# Reading a nanobody interface, one mutation at a time

The target is a YgjP-like metallopeptidase domain-containing protein. The site our nanobody addresses is a largely helical surface, together with the loops that border it.

Target sequence: MERWQDKAEFKERIFYFSRELGIDIKLLSLRPMKNKWASCSTNGNLNFNTELLELDKEIGDYVIVHELLHFRVPNHGKLWKSLMMTYLGDYEKTERKLKTLQGKFDFRQCNKP

Starting nanobody: QWQLVESGGGLVQAGGSLRLSCTASGFTFSTFATGWYRQTAGNEREWVAFIRPSGSTNYADSVKGRFTISRDNAKNTVYLQMNSLKPEDTAVYYCATPILGPGLHGPAELYWGQGTPVTVSS

Structure prediction before any mutation:
């Protein structure tokens, strides 16, 4: 089980995926959040719950890519699924793990319609 | 103007091989991820493989171990090497590029080629 060392490592991973996906971030914040893992705005502002640092890195990777894609990919259709598979592999396995943890946090507010 | 030109499709016997090519103009595959999709009769297009700007690849489970996606940056061309072909691989194969990159905004879409038909006879 691999854990995050600190906020700086987590931020570096966010920017890694930002570059790999070609999705720009305007403002980035790591802060405690109630009832959600992350949030994004159409302006390019991105927030992550610092509680993610206590979880396995694969869960952090899932949340990062999921939130970045919301800037540019409007639904969970073919493009969404292919990008999730491309960058994360079997992301549905990780998603199921996160839903088990979500019994403690409301994960649903990270998803856009 | 962006353009994707696919080639290499045709008729092949089961167990055989084909190599598809996709050449881009107007943008570079070193900057944009590119993938192959396919459409069988009566079905929606399904993802087959992707190659990222970094060169990393991923595949649908149905083709792992049989298909290989690769890229030649000097020719701005992506390839799909298809080995051990089965009749169920019969489809029209499409090259497609997500419109994602630095400085791009708004909803992303896949930019599609015209498709190249592949028929695998039993």
């Amino acid at each position: 089980m691999e854990r995050w060392q600190d906020k700086a490592e987590f931020k570096e991973r966010i920017f890694y995926f930002s570059r790999e996906l070609g999705i720009d971030i305007k403002l980035l914040s790591l802060r405690p959040m109630k009832n959600k893992w992350a949030s994004c705005s159409t302006n390019g502002n991105l927030n992550f719950n610092t509680e993610l640092l206590e979880l396995d890195k694969e869960i952090g990777d899932y949340v990062i890519v999921h939130e970045l894609l919301h800037f540019r990919v409007p639904n969970h259709g073919k493009l969404w699924k292919s990008l999730m598979m491309t960058y994360l592999g079997d992301y549905e396995k990780t998603e199921r793990k996160l839903k088990t943890l979500q019994g403690k946090f409301d994960f649903r507010q990270c998803n856009k319609p | 103007q962006w353009q994707l030109v696919e080639s290499g499709g045709g008729l092949v016997q089961a167990g055989g091989s084909l190599r598809l090519s996709c050449t881009a103009s107007g943008f570079t595959f070193s900057t944009f991820a590119t993938g192959w999709y396919r459409q069988t009769a009566g079905n929606e297009r399904e993802w087959v493989a992707f190659i990222r700007p970094s060169g990393s690849t991923n595949y649908a489970d149905s083709v792992k171990g049989r298909f290989t996606i690769s890229r030649d940056n000097a020719k701005n061309t992506v390839y799909l090497q298809m080995n051990s072909l089965k009749p169920e691989d019969t489809a029209v194969y499409y090259c497609a590029t997500p419109i994602l990159g630095p400085g791009l905004h708004g909803p992303a879409e896949l930019y599609w080629g015209q498709g190249t038909p592949v028929t695998v006879s039993s």

All structures and outcomes here are computed, with predicted complexes judged at their interface, and nothing is measured. Numbering runs sequentially along each chain and follows no antibody scheme. Each step mutates the running best and is compared with it.

## 1. What do G103Y and L104E do in CDR3?

Together they are predicted to be very damaging, so the starting design stays. Binder G103 originally makes a backbone hydrogen bond to target D24, and binder L104 makes one to target R72. The variant cannot be placed reliably on the target. Losing glycine's flexibility or charging a hydrophobic position could each upset the loop, but this pair cannot separate the two.

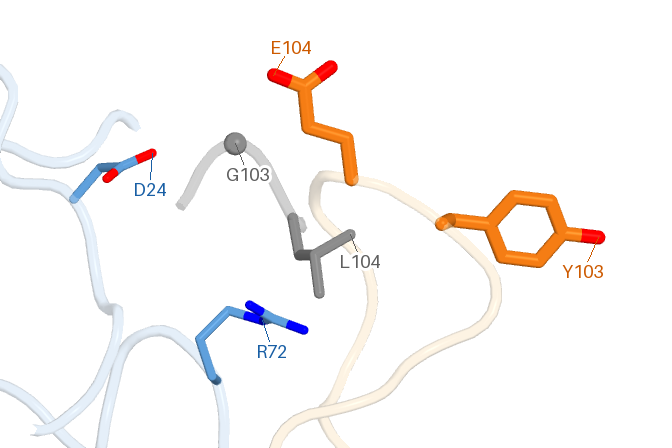
G103Y and L104E overlaid on the earlier design's pose, with old side chains gray, new ones orange, and target D24 and R72 blue. In every panel, a dashed line is a polar contact in that particular model; the description keeps to bonds found in a majority of the models.

## 2. How does A108E fare?

This mutation is expected to reduce affinity sharply and is dropped. A108, in the binder's CDR3, rests against target R72, and their backbones share a hydrogen bond. With glutamate, no dependable binding geometry emerges. An acid beside arginine may look attractive, but such a close backbone approach probably leaves little room for it.

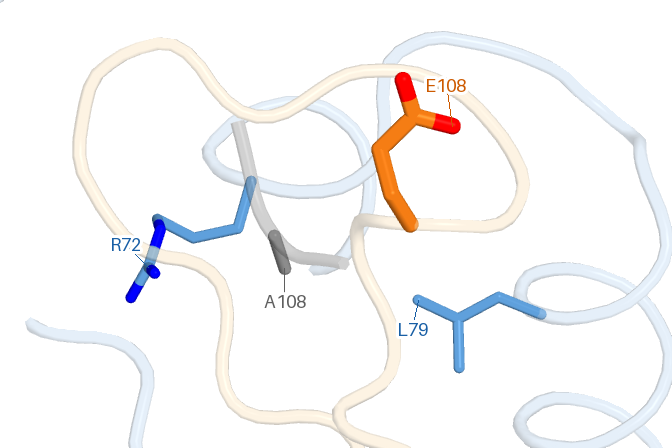
A108E superimposed on the earlier design's pose, beside target R72 and L79.

## 3. What happens with P53R and P98V?

The pair is expected to enhance affinity greatly and becomes the running best. In CDR3, P98 lay against target L79, whereas valine meets target L83. In CDR2, P53 grazed target E20 and Y87, and arginine only grazes target R19 and E20.

Elsewhere, the backbones of binder G101 and G103 now bond to target R72, while that of binder I99 lets go. Binder N58 reaches target G89, and binder L100 leaves target I23 and L83. Removing the prolines may let the loops settle better, though neither mutation can take the credit alone.

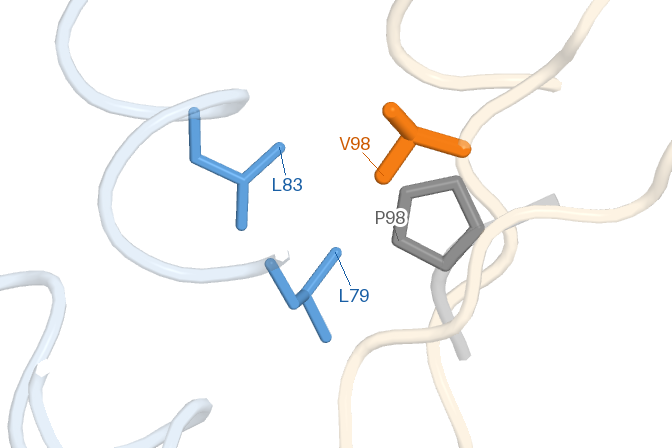
P98V with target L79 and L83.

## 4. Does F29V in CDR1 matter?

It is predicted to be advantageous and is carried forward. Neither phenylalanine nor valine keeps a steady contact with the target, although binder S56 gains a hydrogen bond to target Y16. The effect may be indirect, through loop packing, but the contacts do not establish a cause.

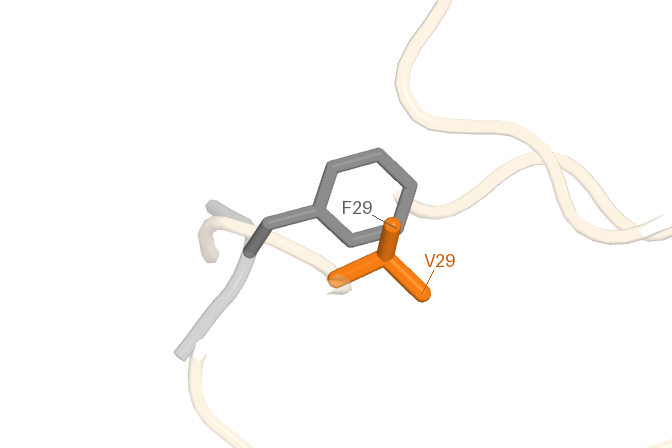
F29V, with no target residue near enough to show.

## 5. What comes of R53Y with L100D?

A large loss of affinity is predicted, and both are discarded. Binder R53 in CDR2 now lies against target E20 and bonds to the backbone of target R19, while L100 in CDR3 nestles against target L21 and R72. The variant has no trustworthy pose. Burying aspartate in place of leucine is plausibly costly, but losing the arginine could also contribute.

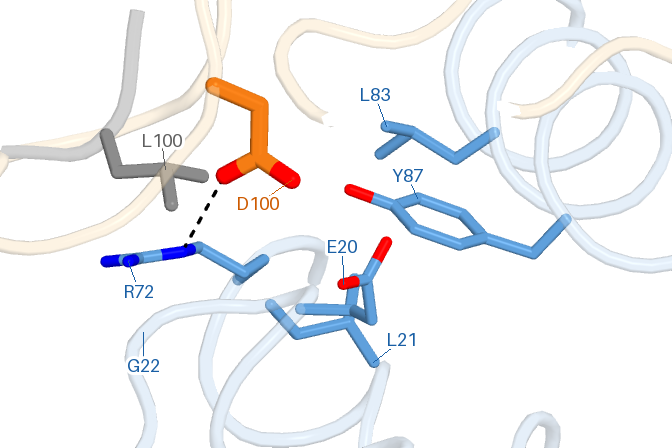
L100D among target E20, L21, G22, R72, L83 and Y87.

## 6. How does CDR2 take S56M?

S56M is expected to reduce affinity, so serine stays. Its hydroxyl bonds to target Y16, which methionine merely brushes. Binder S54 also loses its hold on that tyrosine, and binder R52 stops packing against target E20. New contacts from binder N58, L100 and L104 apparently do not compensate, suggesting that a small polar residue fits this edge better.

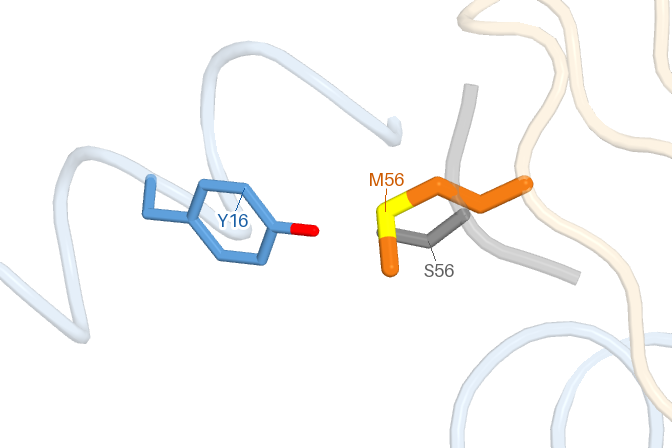
S56M beside target Y16.

## 7. What does R52K change?

It is predicted to be tolerated, with no gain, and the running best stands. R52, in the binder's CDR2, forms a salt bridge with target E20, hydrogen bonds to target Y16 and the backbones of T86 and Y87, and packs against E20, T86 and Y87.

Lysine keeps only the packing with target E20 and Y87 and the bond to Y87's backbone. Binder A33, R53 and N58 pick up contacts, which may offset the losses.

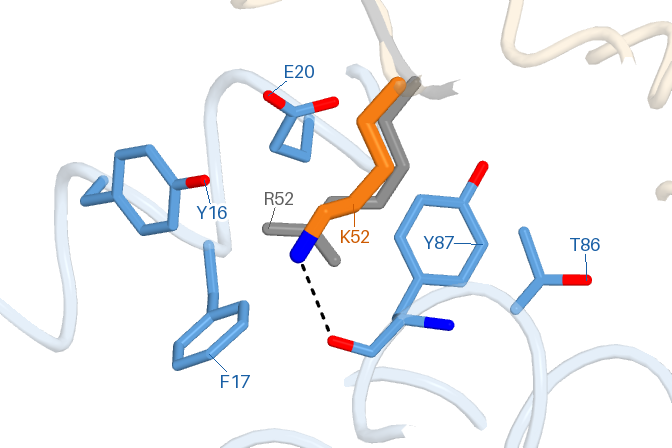
R52K with target Y16, F17, E20, T86 and Y87.

## 8. What about N58F together with H105Y?

The combination is predicted to be damaging and is set aside. In CDR2, N58 touched target G89, whereas phenylalanine only skims target T86. In CDR3, tyrosine keeps histidine's packing against target T42 and F71, adds target C110 and P113, and moves its hydrogen bond from the backbone of target T42 to that of S41. Binder R52 also loses its salt bridge to target E20. This step alone cannot say which mutation is responsible.

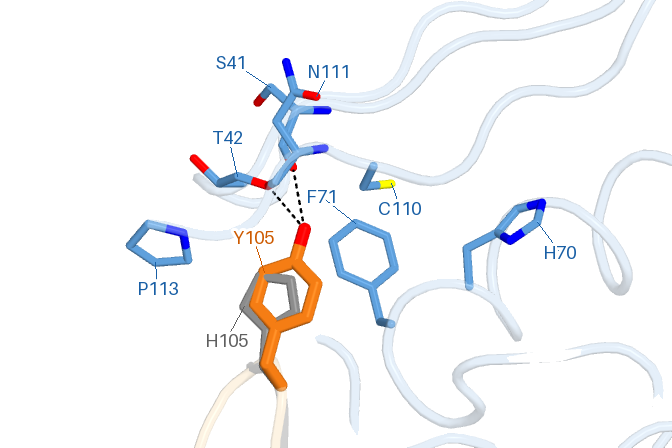
H105Y among target residues including S41, T42, F71, C110 and P113.

## 9. What is the effect of G101Q?

Predicted affinity is about the same, and glycine is retained. This CDR3 position bonds to target R72 through its backbone, which glutamine can do too. Binder G103 loses its own bond to that arginine at no evident cost.

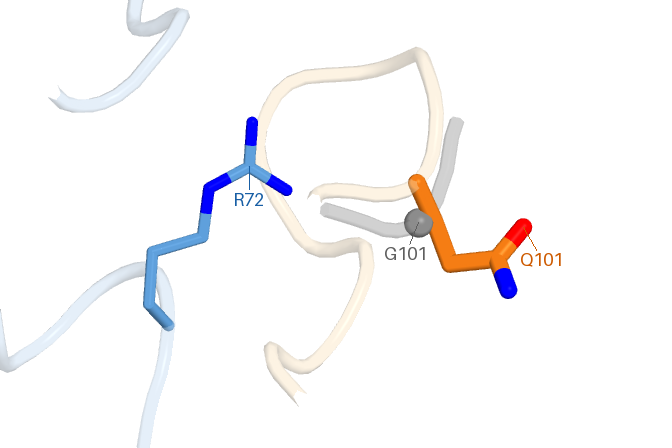
G101Q next to target R72.

## 10. How does H105Y behave alone?

It is predicted to be neutral and is not kept. Like histidine, tyrosine lies against target T42 and F71 and bonds to the T42 backbone. It adds contacts with target S41 and N111, while binder L104 slips away from target N43. This points to N58F, alone or in combination, as the likely liability in step 8.

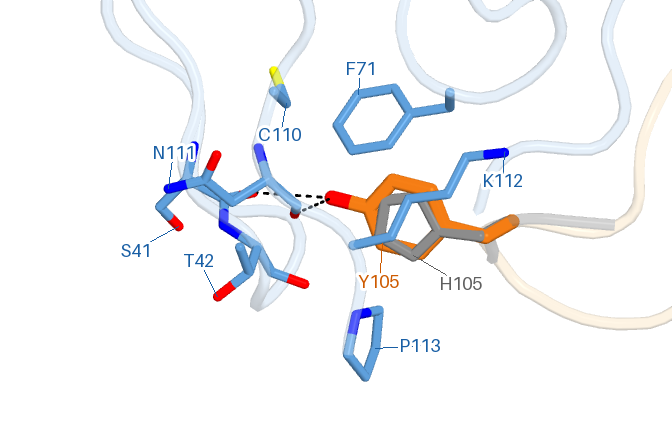
H105Y with target S41, T42, F71, N111 and their neighbors.

## 11. What follows from R52L?

Leucine is expected to enhance affinity and joins the running best. It preserves arginine's packing against target E20, T86 and Y87 while giving up the salt bridge and hydrogen bonds. Binder S56 also loses its bond to target Y16.

In return, binder A33 meets target Y87, the binder's R53 backbone bonds to target E20, and binder N58 bonds to the backbone of target T86. Lysine brought those same gains without improving the design, so they are unlikely to be the whole explanation. Perhaps leucine fills the space without the cost of stripping water from a charged group.

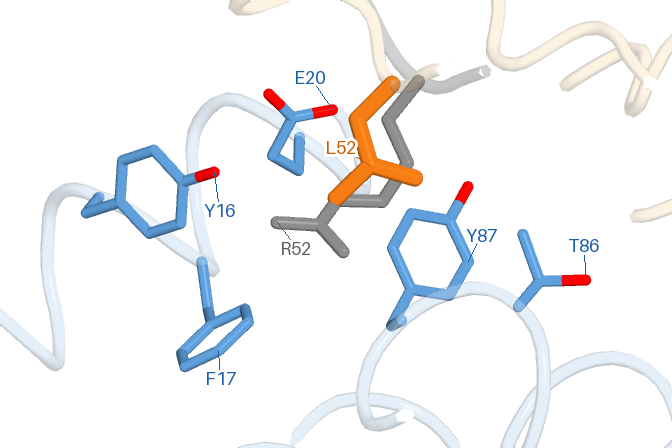
R52L facing target Y16, F17, E20, T86 and Y87.

## 12. How does H105Y fare on this running best?

Again, little change in affinity is expected, and histidine stays. Tyrosine still leans on target F71, but trades histidine's contacts with target T42 for packing against target K112 and a bond to the backbone of target N111. The shared aromatic contact may matter more than the choice of polar partner.

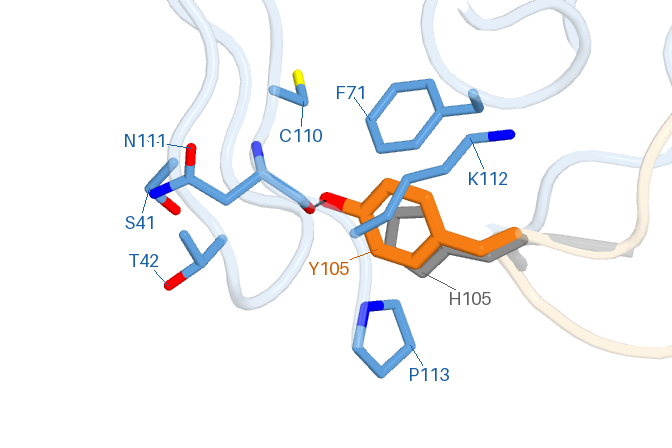
H105Y near target residues including T42, F71, N111 and K112.

## 13. What does L110T do at the end of CDR3?

It is predicted to be tolerated but does not displace the running best. Leucine sits against target L79, which the shorter threonine scarcely reaches, and binder D61 gains contact with target D90. The leucine's hydrophobic contact seems dispensable.

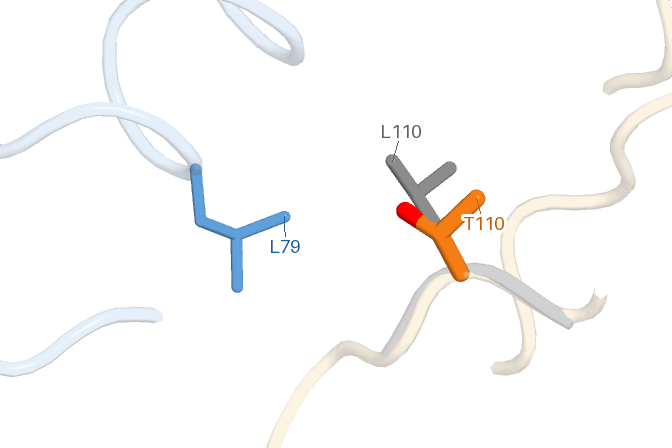
L110T beside target L79.

## 14. How does L52V compare?

Valine leaves predicted affinity roughly level, so leucine remains. Both contact target E20, T86 and Y87, and the variant adds packing between binder W47 and target S82. This fits the idea that a modest hydrophobic side chain is enough at this CDR2 position.

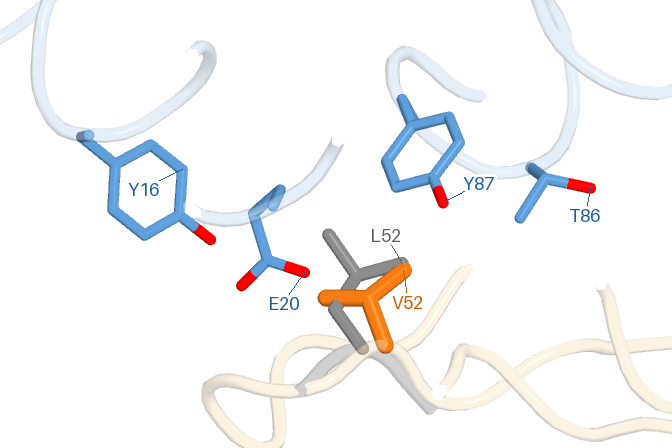
L52V with target Y16, E20, T86 and Y87.

## 15. What happens when L104I accompanies H105Y?

The pair is predicted to be neutral and is not adopted. Binder L104 spreads across target I23, N43, G44 and F71, whereas isoleucine only brushes target T42 and F71. Tyrosine reproduces histidine's contacts with those last two residues. The contacts do not explain why the lost packing costs so little.

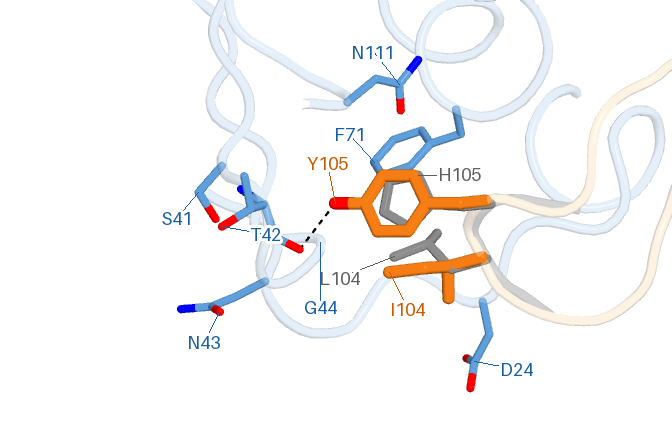
L104I and H105Y among target residues including T42, N43, G44 and F71.

## 16. Does G101A make a difference?

No real shift in affinity is expected, and the running best is unchanged. Alanine keeps glycine's backbone hydrogen bond to target R72, and its methyl group finds no new partner.

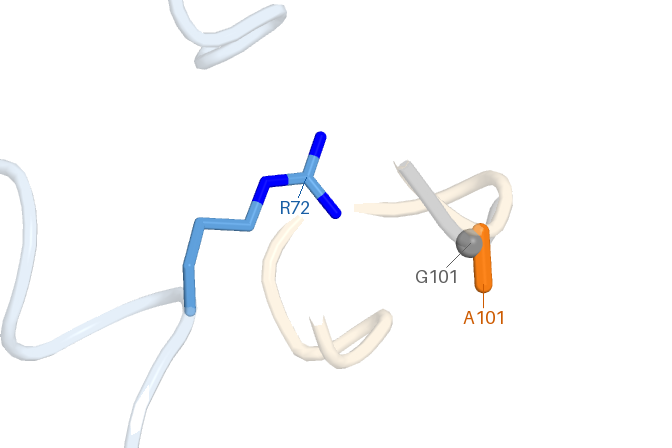
G101A beside target R72.

## 17. And what of G101P?

Proline is also predicted to be tolerated, without earning a place. The backbone bond to target R72 persists, presumably through the carbonyl, since proline has no amide hydrogen. As with glutamine, binder G103 loses its bond to that arginine. Position 101 appears not to need glycine's flexibility.

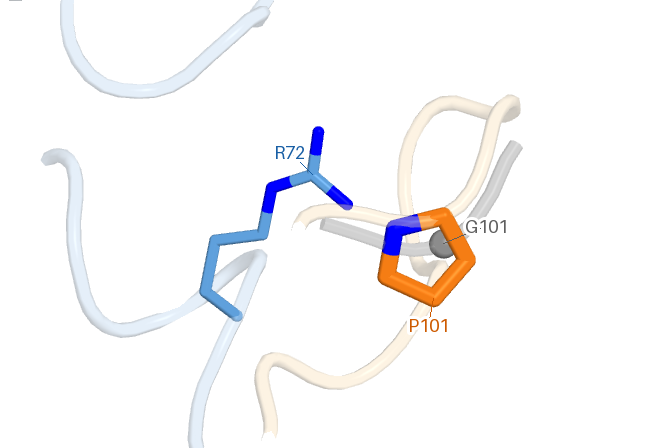
G101P with target R72.

## What this target wants from a binder

The best design overall comes from step 11 and carries F29V, R52L, P53R and P98V. Its interface is modelled with confidence, and its predicted affinity is much better than that of the start.

Final nanobody: QWQLVESGGGLVQAGGSLRLSCTASGFTVSTFATGWYRQTAGNEREWVAFILRSGSTNYADSVKGRFTISRDNAKNTVYLQMNSLKPEDTAVYYCATVILGPGLHGPAELYWGQGTPVTVSS

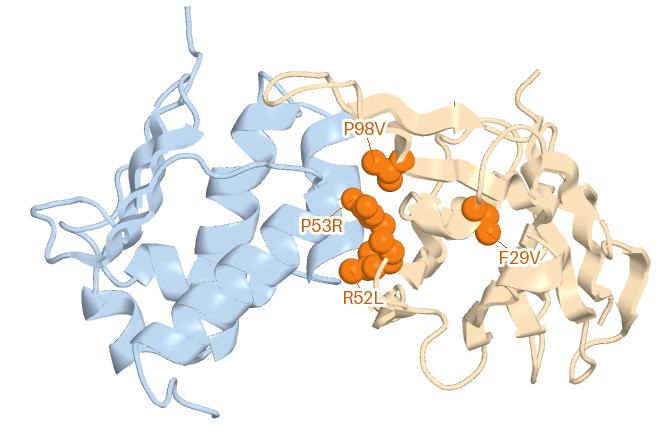
The final complex, with the target pale blue, the binder pale orange, and side chains that differ from the start as orange spheres.

In CDR2, the predictions favor leucine or valine at binder position 52, against target E20, T86 and Y87. Polar residues surround it, with binder R53 and S54 engaging the target helix bearing Y16, R19 and E20, and binder N58 reaching target T86 and G89. The framework contributes untested contacts: binder Y37 bonds to target S82, binder E44 pairs with target K78, and binder W47 and F50 cover target T86. Away from the interface, valine is preferred to phenylalanine at binder position 29.

In CDR3, they favor a loop that holds target R72 through the backbones of binder positions 101, 103, 106 and 108. Hydrophobic side chains flank it, with binder V98 on target L83, binder L100 on target L21 and binder L104 on target F71. The support for V98 and R53 comes only as a pair. Binder positions 101, 105 and 110 accept the substitutions tried, without benefit.

The predictions argue against methionine at binder position 56, probably phenylalanine at 58, and especially glutamate at 108. Acids at 100 and 104 are suspect too, although each came with a tyrosine mutation elsewhere. Every variant that added an acid to CDR3 is predicted to bind far more weakly, despite the target arginine nearby.